# Nanobody variants against a Daphnia RGS domain-containing protein

Target, an RGS domain-containing protein from Daphnia: MRILNIKSGFLRRRISESPLSTRPQPEEAQKWAESFAVLMASKYGSSLYRAFLLREFSNENLEFWLAVEEYKNSKPQKMAAKAQQIYNDFVAVQASKEVNLDSETRLITLTNVQSNNPDQHVFDRAQRRIQHMMERDSYLRFLQSELFLELVRNERCSASTS

Starting nanobody, numbered sequentially along the chain: QVQLVESGGALVQPGGSLRLSCAASGFIYRVIKTRWYRQAPGKEREWVAGITYAYDYTKYEDSVKGRFTISRDDARNTVYLQMNSLKPEDTAVYYCAKEMTRGSDLVPTYWGQGTQVTVSS

Predicted starting complex, target first:
Amino acid sequence: MRILNIKSGFLRRRISESPLSTRPQPEEAQKWAESFAVLMASKYGSSLYRAFLLREFSNENLEFWLAVEEYKNSKPQKMAAKAQQIYNDFVAVQASKEVNLDSETRLITLTNVQSNNPDQHVFDRAQRRIQHMMERDSYLRFLQSELFLELVRNERCSASTS
Amino acid sequence: QVQLVESGGALVQPGGSLRLSCAASGFIYRVIKTRWYRQAPGKEREWVAGITYAYDYTKYEDSVKGRFTISRDDARNTVYLQMNSLKPEDTAVYYCAKEMTRGSDLVPTYWGQGTQVTVSS
Repeated sequence: MRILNIKSGFLRRRISESPLSTRPQPEEAQKWAESFAVLMASKYGSSLYRAFLLREFSNENLEFWLAVEEYKNSKPQKMAAKAQQIYNDFVAVQASKEVNLDSETRLITLTNVQSNNPDQHVFDRAQRRIQHMMERDSYLRFLQSELFLELVRNERCSASTS
Repeated sequence: QVQLVESGGALVQPGGSLRLSCAASGFIYRVIKTRWYRQAPGKEREWVAGITYAYDYTKYEDSVKGRFTISRDDARNTVYLQMNSLKPEDTAVYYCAKEMTRGSDLVPTYWGQGTQVTVSS
């Protein structure tokens, strides 16, 4: 079978696990092209986009975006520590997972992180910039990828009959 | 404007070596990451190797790990891909891409035009 000799990590990772391995209908996958937000609202879709970005060694943008979403849902007493961690990992110049931000956005974010009582909006401008960058680049490439087009065309690849 | 030029592609026999170069010209504010990709005929472009300029962190796709080495020369604004123990399945057009900070609004990924590597006996 075609898949037997191609050890796809995401297929093997999903054999024994829960609903994230459930293949969406083509109509559901088609909606992911309507916007980045629709793609991210789908567990299957966002996981597939993450896999695509890993293949491009460009997953730091999505990791930042997701970390900010989690940050916005944090309890207020945890926000200061989480904001500092996100800043150190993604926003600081020469951070290990540095995302590409203009200098003004970087300064605004640092100022917000250093405040006495950081709120849920600390990363709003940075997150919007990184989302916009993905929407104009990697998101468009994802929509042209075989990972995405296979789902939209209802193409399937099976190693078994069951 | 910024231009990326790949070079060094050639026809080589299996087991041979090549060094590819990705040279950038024009005004560059700061480079964050350079990545190498390849595209074989009829296949999608795939990532091969990357270097994050912070701490010179490098990462390689599994099939090239141990055979390919990425490095950089900031004085020449050039990133290299040293390819050893080449195999026929390494045959592809090789592209480099750079993420660069310009200190302004939107920052695109810049792509080069590609350089052909052919490994055949």

All structures and binding outcomes here are computational predictions, not measurements.

## 1. Asp105Glu

The starting nanobody is the first template, meaning the best design so far. Asp105Glu lengthens an acidic CDR3 side chain that only grazes target Arg129. Predicted affinity falls sharply relative to the template, so Asp105 stays.

The variant cannot be placed on the target with confidence. Since the charge is unchanged, the loop may depend on the shorter reach of aspartate, but its faint contact does not explain so large a loss.

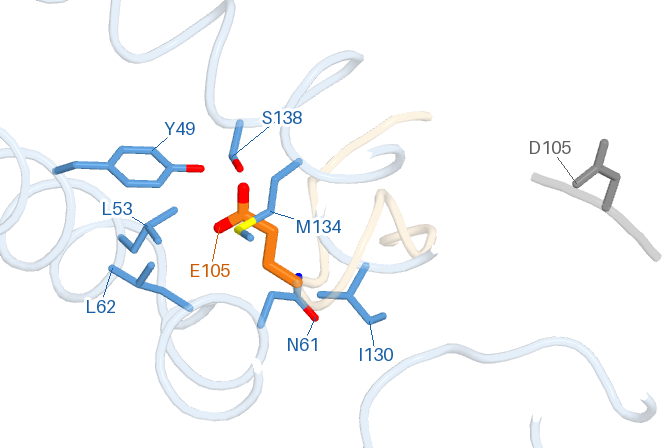
Asp105Glu laid onto the template's pose, with the old side chain gray, the new one orange and target residues blue, including Asn61, Ile130 and Met134. The close-ups each come from a single predicted structure, whose polar contacts are dashed; the description keeps to bonds found in a majority of the models.

## 2. Arg30Asn

Arg30Asn replaces a CDR1 arginine that rests against target Val93 and forms a salt bridge with target Glu98, while lying near the like charge of target Arg106. The variant is predicted to be a much weaker binder than the template and is dropped.

No reliable binding arrangement emerges. Asparagine is short and neutral, so it probably gives up both the salt bridge and the packing, which would outweigh any relief from charge repulsion.

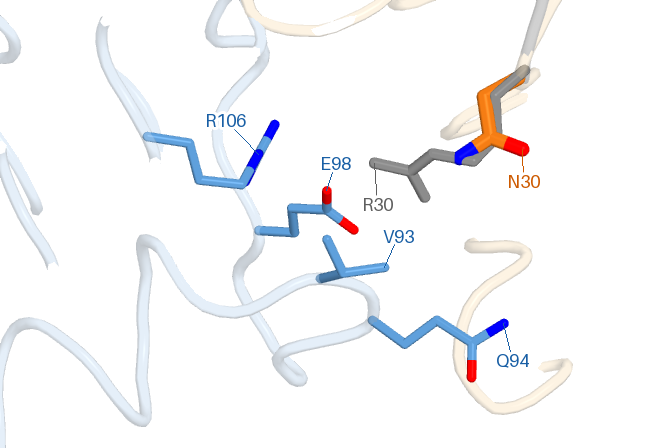
Arg30Asn laid onto the template's pose, with target Val93, Gln94, Glu98 and Arg106.

## 3. Ser104Arg

Ser104Arg puts a long, positive side chain in CDR3, where serine makes marginal contact with target Asp102 and Arg129. With it in place, the binder is predicted to outperform the template, and it becomes the new template.

Binder Arg104 only brushes target Asp102, while binder Thr109 gains packing against target Asp137. Loose attraction to the acidic Asp102 or a better seated loop could account for the gain, although the arginine forms no modelled salt bridge.

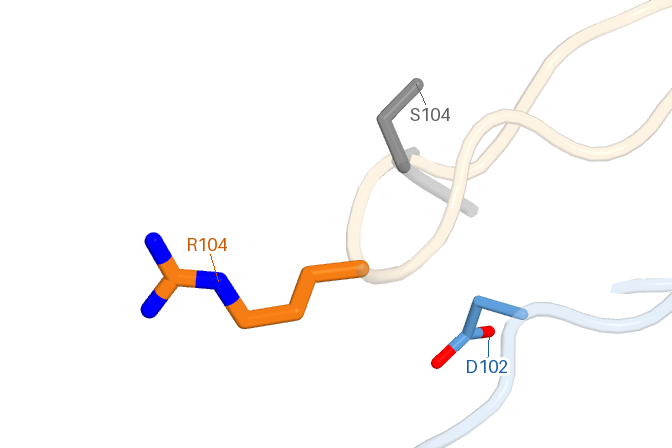
Ser104Arg on the binder, with target Asp102.

## 4. Arg104Gly

Arg104Gly removes the side chain at the same position, where arginine lightly touches target Asp102. Computed affinity drops far below that of the template, and Arg104 is retained.

The modelled complex is too uncertain to supply contacts. Neither serine nor arginine touches the target much, yet both support a defined complex, so the likely problem is that glycine makes CDR3 too flexible.

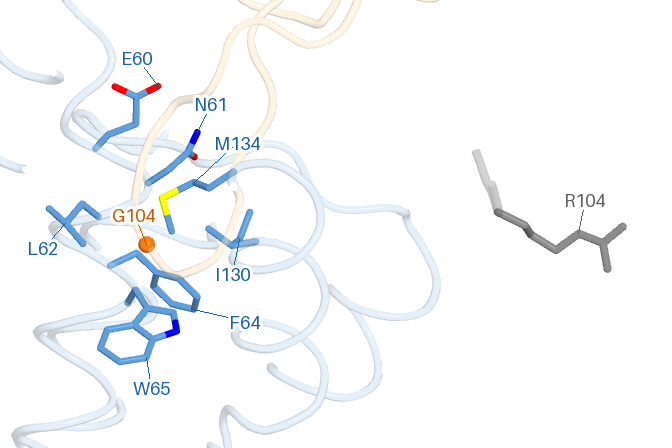
Arg104Gly laid onto the template's pose, with target residues including Glu60, Asn61, Phe64 and Trp65.

## 5. Pro108Thr

Pro108Thr exchanges a CDR3 proline that just reaches target Met133 for a small polar residue. The variant is expected to bind much more weakly than the template, which keeps its proline.

Binder Thr108 has no consistent contact with the target. Proline restricts the backbone through its ring, and losing that restraint plausibly matters more than losing the slight contact.

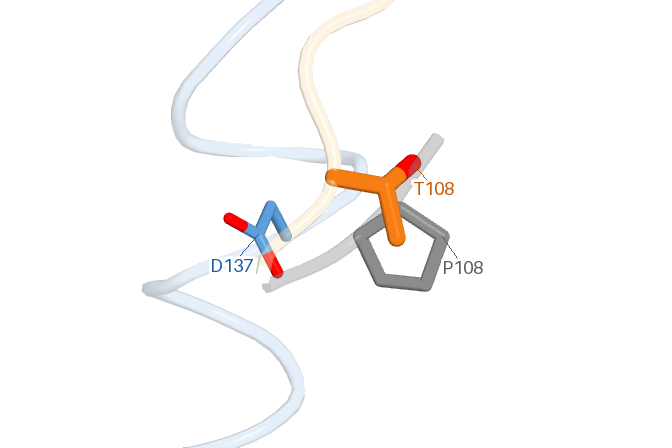
Pro108Thr, with the template binder laid onto the variant's pose and target Asp137 drawn.

## 6. Ala54Gln

Ala54Gln enlarges a CDR2 residue that sits against Gln94 in a target loop. With this mutation, the binder underperforms the template by a wide margin in the prediction, and Ala54 stays.

Binder Gln54 keeps the packing and adds a hydrogen bond to the backbone of target Gln94, and binder Glu44 gains contact with target Ser145. However, binder Arg30, Ile32 and Thr109 lose their packing against target Val93, Glu98 and Asp137, respectively. The larger side chain seems to buy a local hydrogen bond by disturbing the fit elsewhere.

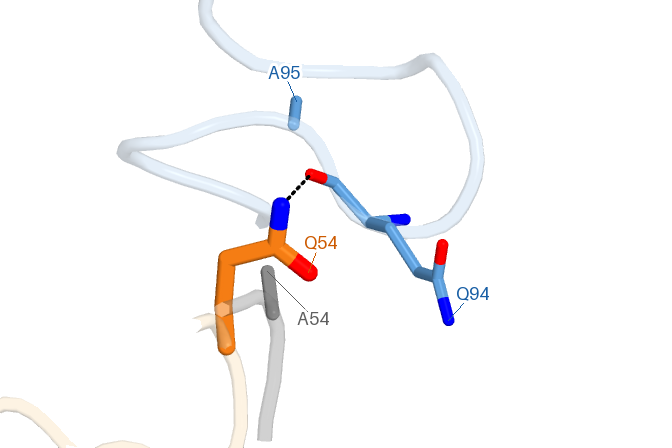
Ala54Gln on the binder, with target Gln94 and Ala95.

## 7. Gly50Tyr

Gly50Tyr adds an aromatic ring at a CDR2 position that scarcely meets target Phe57. Predicted affinity is greatly reduced relative to the template, so the glycine remains.

Binder Tyr50 packs against target Phe57, but binder Lys33 loses both its packing on that residue and its hydrogen bond to the backbone there. Binder Arg35 takes over the hydrogen bond, contacts target Ser58 and forms a salt bridge with target Glu60. Glycine probably leaves room for the original arrangement, and the replacement contacts do not appear to compensate.

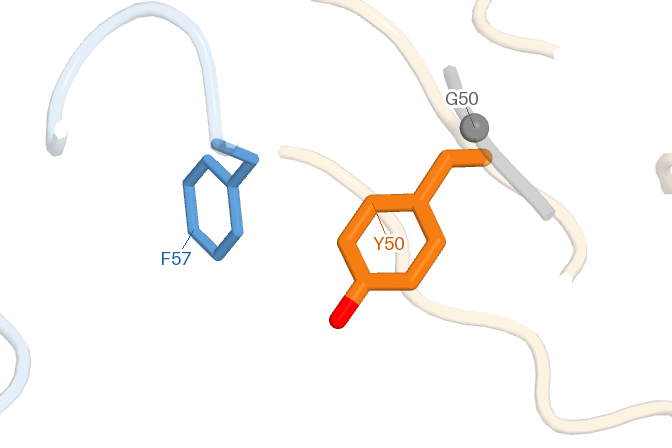
Gly50Tyr on the binder, with target Phe57.

## 8. Lys33Tyr

Lys33Tyr changes the CDR1 lysine that lies against target Phe57, hydrogen bonds to its backbone and forms a salt bridge with target Glu60. The variant is modelled as a far weaker binder than the template and is set aside.

It has no dependable position on the target. Tyrosine cannot supply the positive charge, and its rigid ring probably fits poorly in a space occupied by a slender, flexible chain.

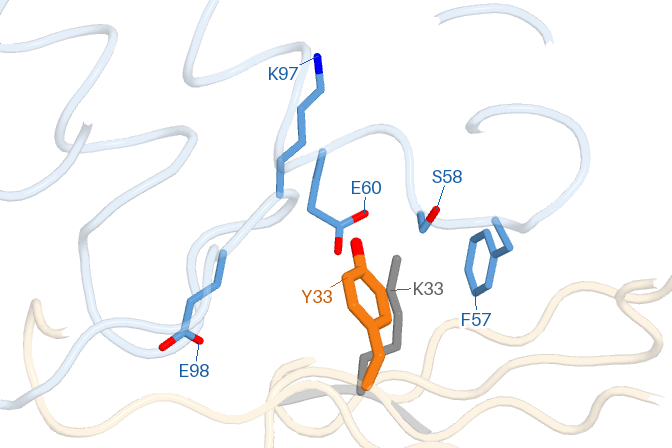
Lys33Tyr laid onto the template's pose, with target residues including Phe57, Ser58 and Glu60.

## 9. Gly103Lys

Gly103Lys introduces a positive side chain in CDR3, where glycine grazes target Asp102. With lysine in place, the binder roughly matches the template in predicted binding, and the template is unchanged.

The backbone of binder Lys103 hydrogen bonds to the backbones of target Ser103 and Glu104. Binder Thr101 and Arg102 also gain hydrogen bonds to the target backbone, at Leu101 and Ser103 respectively. The cost of ordering the loop and displacing water may cancel the benefit of these bonds.

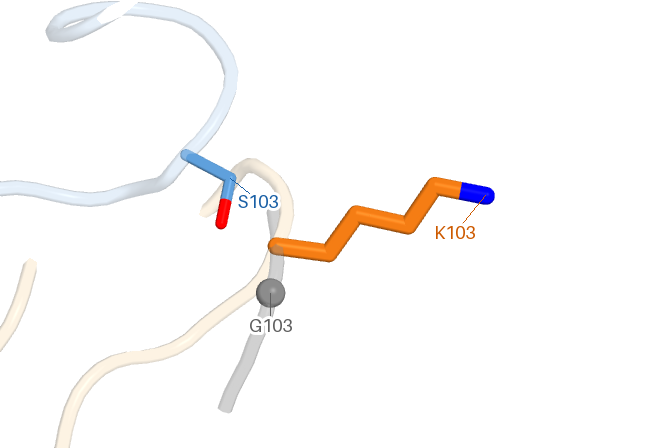
Gly103Lys on the binder, with target Ser103.

## 10. Thr101Val

Thr101Val swaps a hydroxyl for a methyl group on a CDR3 residue that, in this template, lightly contacts target Asn100, Leu101 and Asp102. Computed affinity decreases steeply, and Thr101 is kept.

Binder Val101 still skims target Asn100 and Leu101. Further away, binder Arg30 loses its packing on target Val93, and target Asp137 loses both the packing of binder Thr109 and a hydrogen bond from binder Trp111. Since valine and threonine are similar in shape, the hydroxyl probably helps position CDR3 along this largely polar target loop.

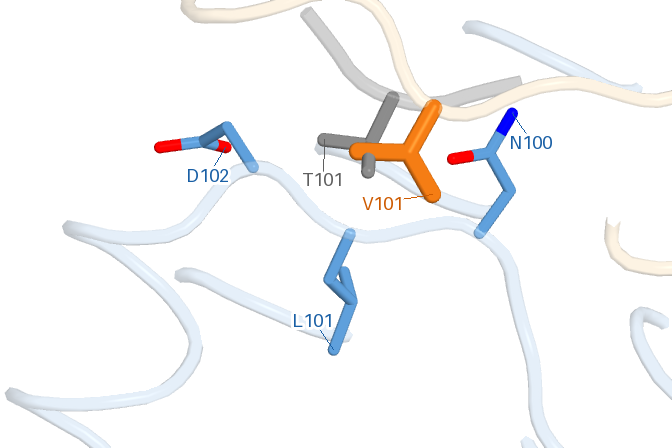
Thr101Val on the binder, with target Asn100, Leu101 and Asp102.

## 11. Glu99Lys

Glu99Lys reverses the charge of a CDR3 residue that packs against target Asn100 and lies close to the similarly charged target Glu60. The variant is predicted to bind far less well than the template and is not carried forward.

No trustworthy complex is obtained. One possibility is that binder Glu99 balances positive binder residues such as Lys33, so that a lysine here crowds like charges together. An apparent repulsion need not be harmful once its surroundings are considered.

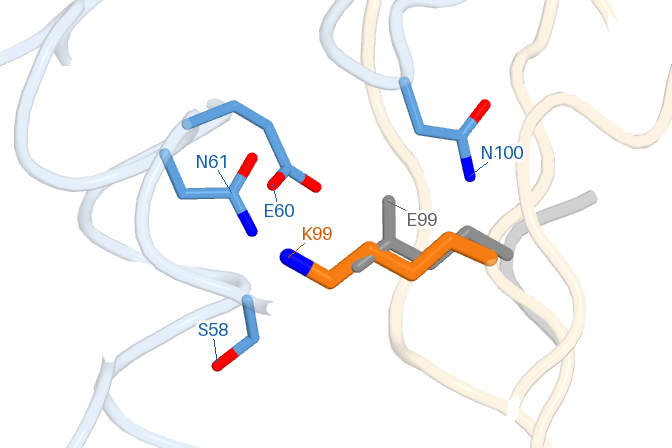
Glu99Lys laid onto the template's pose, with target Ser58, Glu60, Asn61 and Asn100.

## 12. Lys33Arg

Lys33Arg keeps the charge but changes the shape of the CDR1 residue that engages target Phe57 and Glu60. With arginine in place, the binder is expected to fall well short of the template, so Lys33 stays.

The variant's placement is uncertain. Together with the tyrosine result, this suggests that charge alone is insufficient: the site appears to suit lysine's compact amino group better than a broad, flat group.

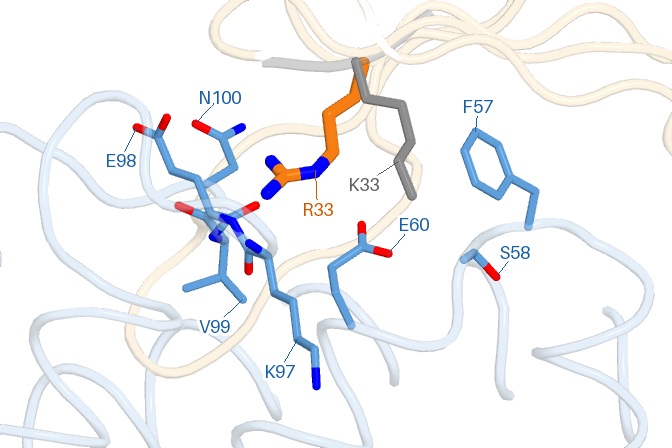
Lys33Arg laid onto the template's pose, with target residues including Phe57, Glu60, Glu98 and Asn100.

## 13. Leu106Gln

Leu106Gln puts a polar residue in place of a CDR3 leucine resting on target Arg129 and His132. Predicted affinity is about level with the template, which retains Leu106.

Binder Gln106 packs against target His132 but not Arg129, and binder Tyr55 picks up contact with target Ser96. These changes may offset each other, and a hydrophobic side chain does not seem essential beside such polar partners.

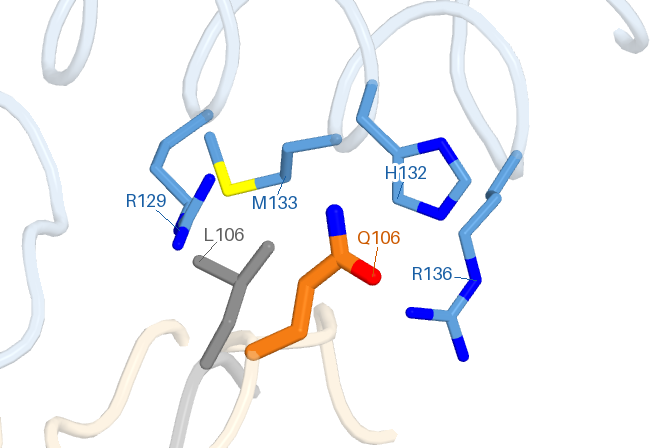
Leu106Gln on the binder, with target Arg129, His132, Met133 and Arg136.

## 14. Thr52Arg

Thr52Arg places a long, positive side chain in CDR2, where threonine hardly reaches target Phe57. The variant is a stronger predicted binder than the template and replaces it.

Binder Arg52 packs against target Phe57 and Glu60 and forms a salt bridge with the latter. Binder Lys33 gains a hydrogen bond to target Ser58, and binder Val107 settles against target Asp102. Arginine probably suits this site because its stem can lie along the aromatic ring while its tip reaches the acid, without displacing binder Lys33.

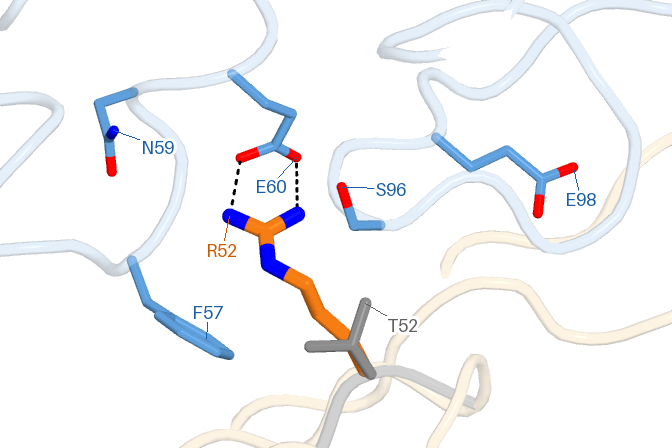
Thr52Arg on the binder, with target Phe57, Asn59, Glu60, Ser96 and Glu98.

## 15. Gly103Asp

Gly103Asp adds a short acidic side chain where the CDR3 glycine brushes target Asp102 and Ser103. With it in place, the binder is predicted to outperform the template, and the mutation is kept.

Binder Asp103 makes only slight contact with target Asp102, itself an acid, so the contacts do not explain the gain. Lysine made little difference here on an earlier template, which suggests an effect particular to aspartate, perhaps on loop shape between binder Arg102 and Arg104.

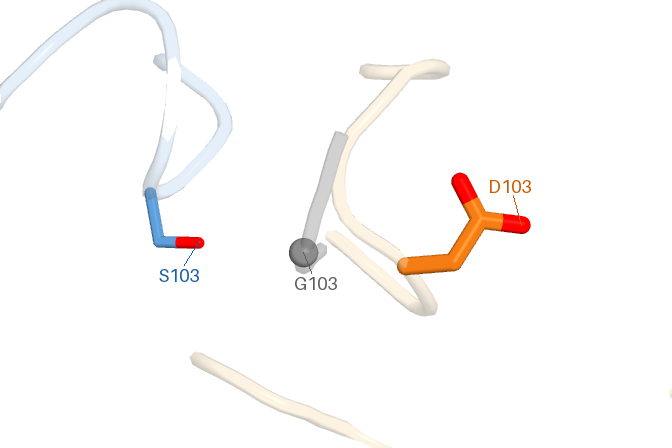
Gly103Asp on the binder, with target Ser103.

## Final design and target preferences

The highest-ranked variant is Thr52Arg/Gly103Asp/Ser104Arg. It is predicted to bind far better than the starting nanobody, and its interface is modelled with confidence.

Final sequence: QVQLVESGGALVQPGGSLRLSCAASGFIYRVIKTRWYRQAPGKEREWVAGIRYAYDYTKYEDSVKGRFTISRDDARNTVYLQMNSLKPEDTAVYYCAKEMTRDRDLVPTYWGQGTQVTVSS

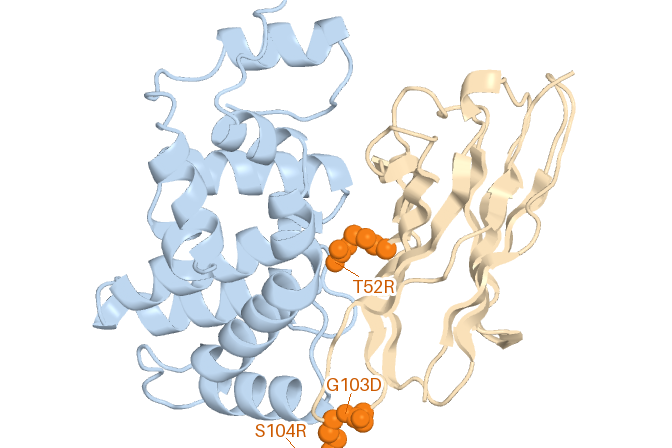
The whole final complex, with the target pale blue, the binder pale orange and the side chains of Thr52Arg/Gly103Asp/Ser104Arg as orange spheres.

The predictions favor a binder that surrounds target Phe57 and brings positive charge to the acids nearby. Binder Arg35, Trp47, Arg52, Tyr57 and Lys59 enclose that phenylalanine. Binder Lys33 and Arg52 pair with target Glu60, and binder Arg30 with target Glu98. Framework aromatics, which are not varied here, extend the interface: Tyr37 meets target Glu56, and Trp111 meets target Asp137 and Arg141.

In the binder's CDR3, the predictions favor Glu99, which hydrogen bonds to target Asn61 and packs on target Asn100 and Met133. They also favor binder Thr101, Asp103, Arg104, Asp105 and Pro108, which touch the target little and may act through loop shape. Binder position 106 accepts leucine or glutamine.

The binder changes to avoid, according to the predictions, are added bulk at Gly50 or Ala54, loss of the charge at Arg30, charge reversal at Glu99 and glycine at position 104. Even the conservative-looking Lys33Arg, Thr101Val and Asp105Glu carry large predicted costs, so these positions appear to need a particular length, shape and polarity.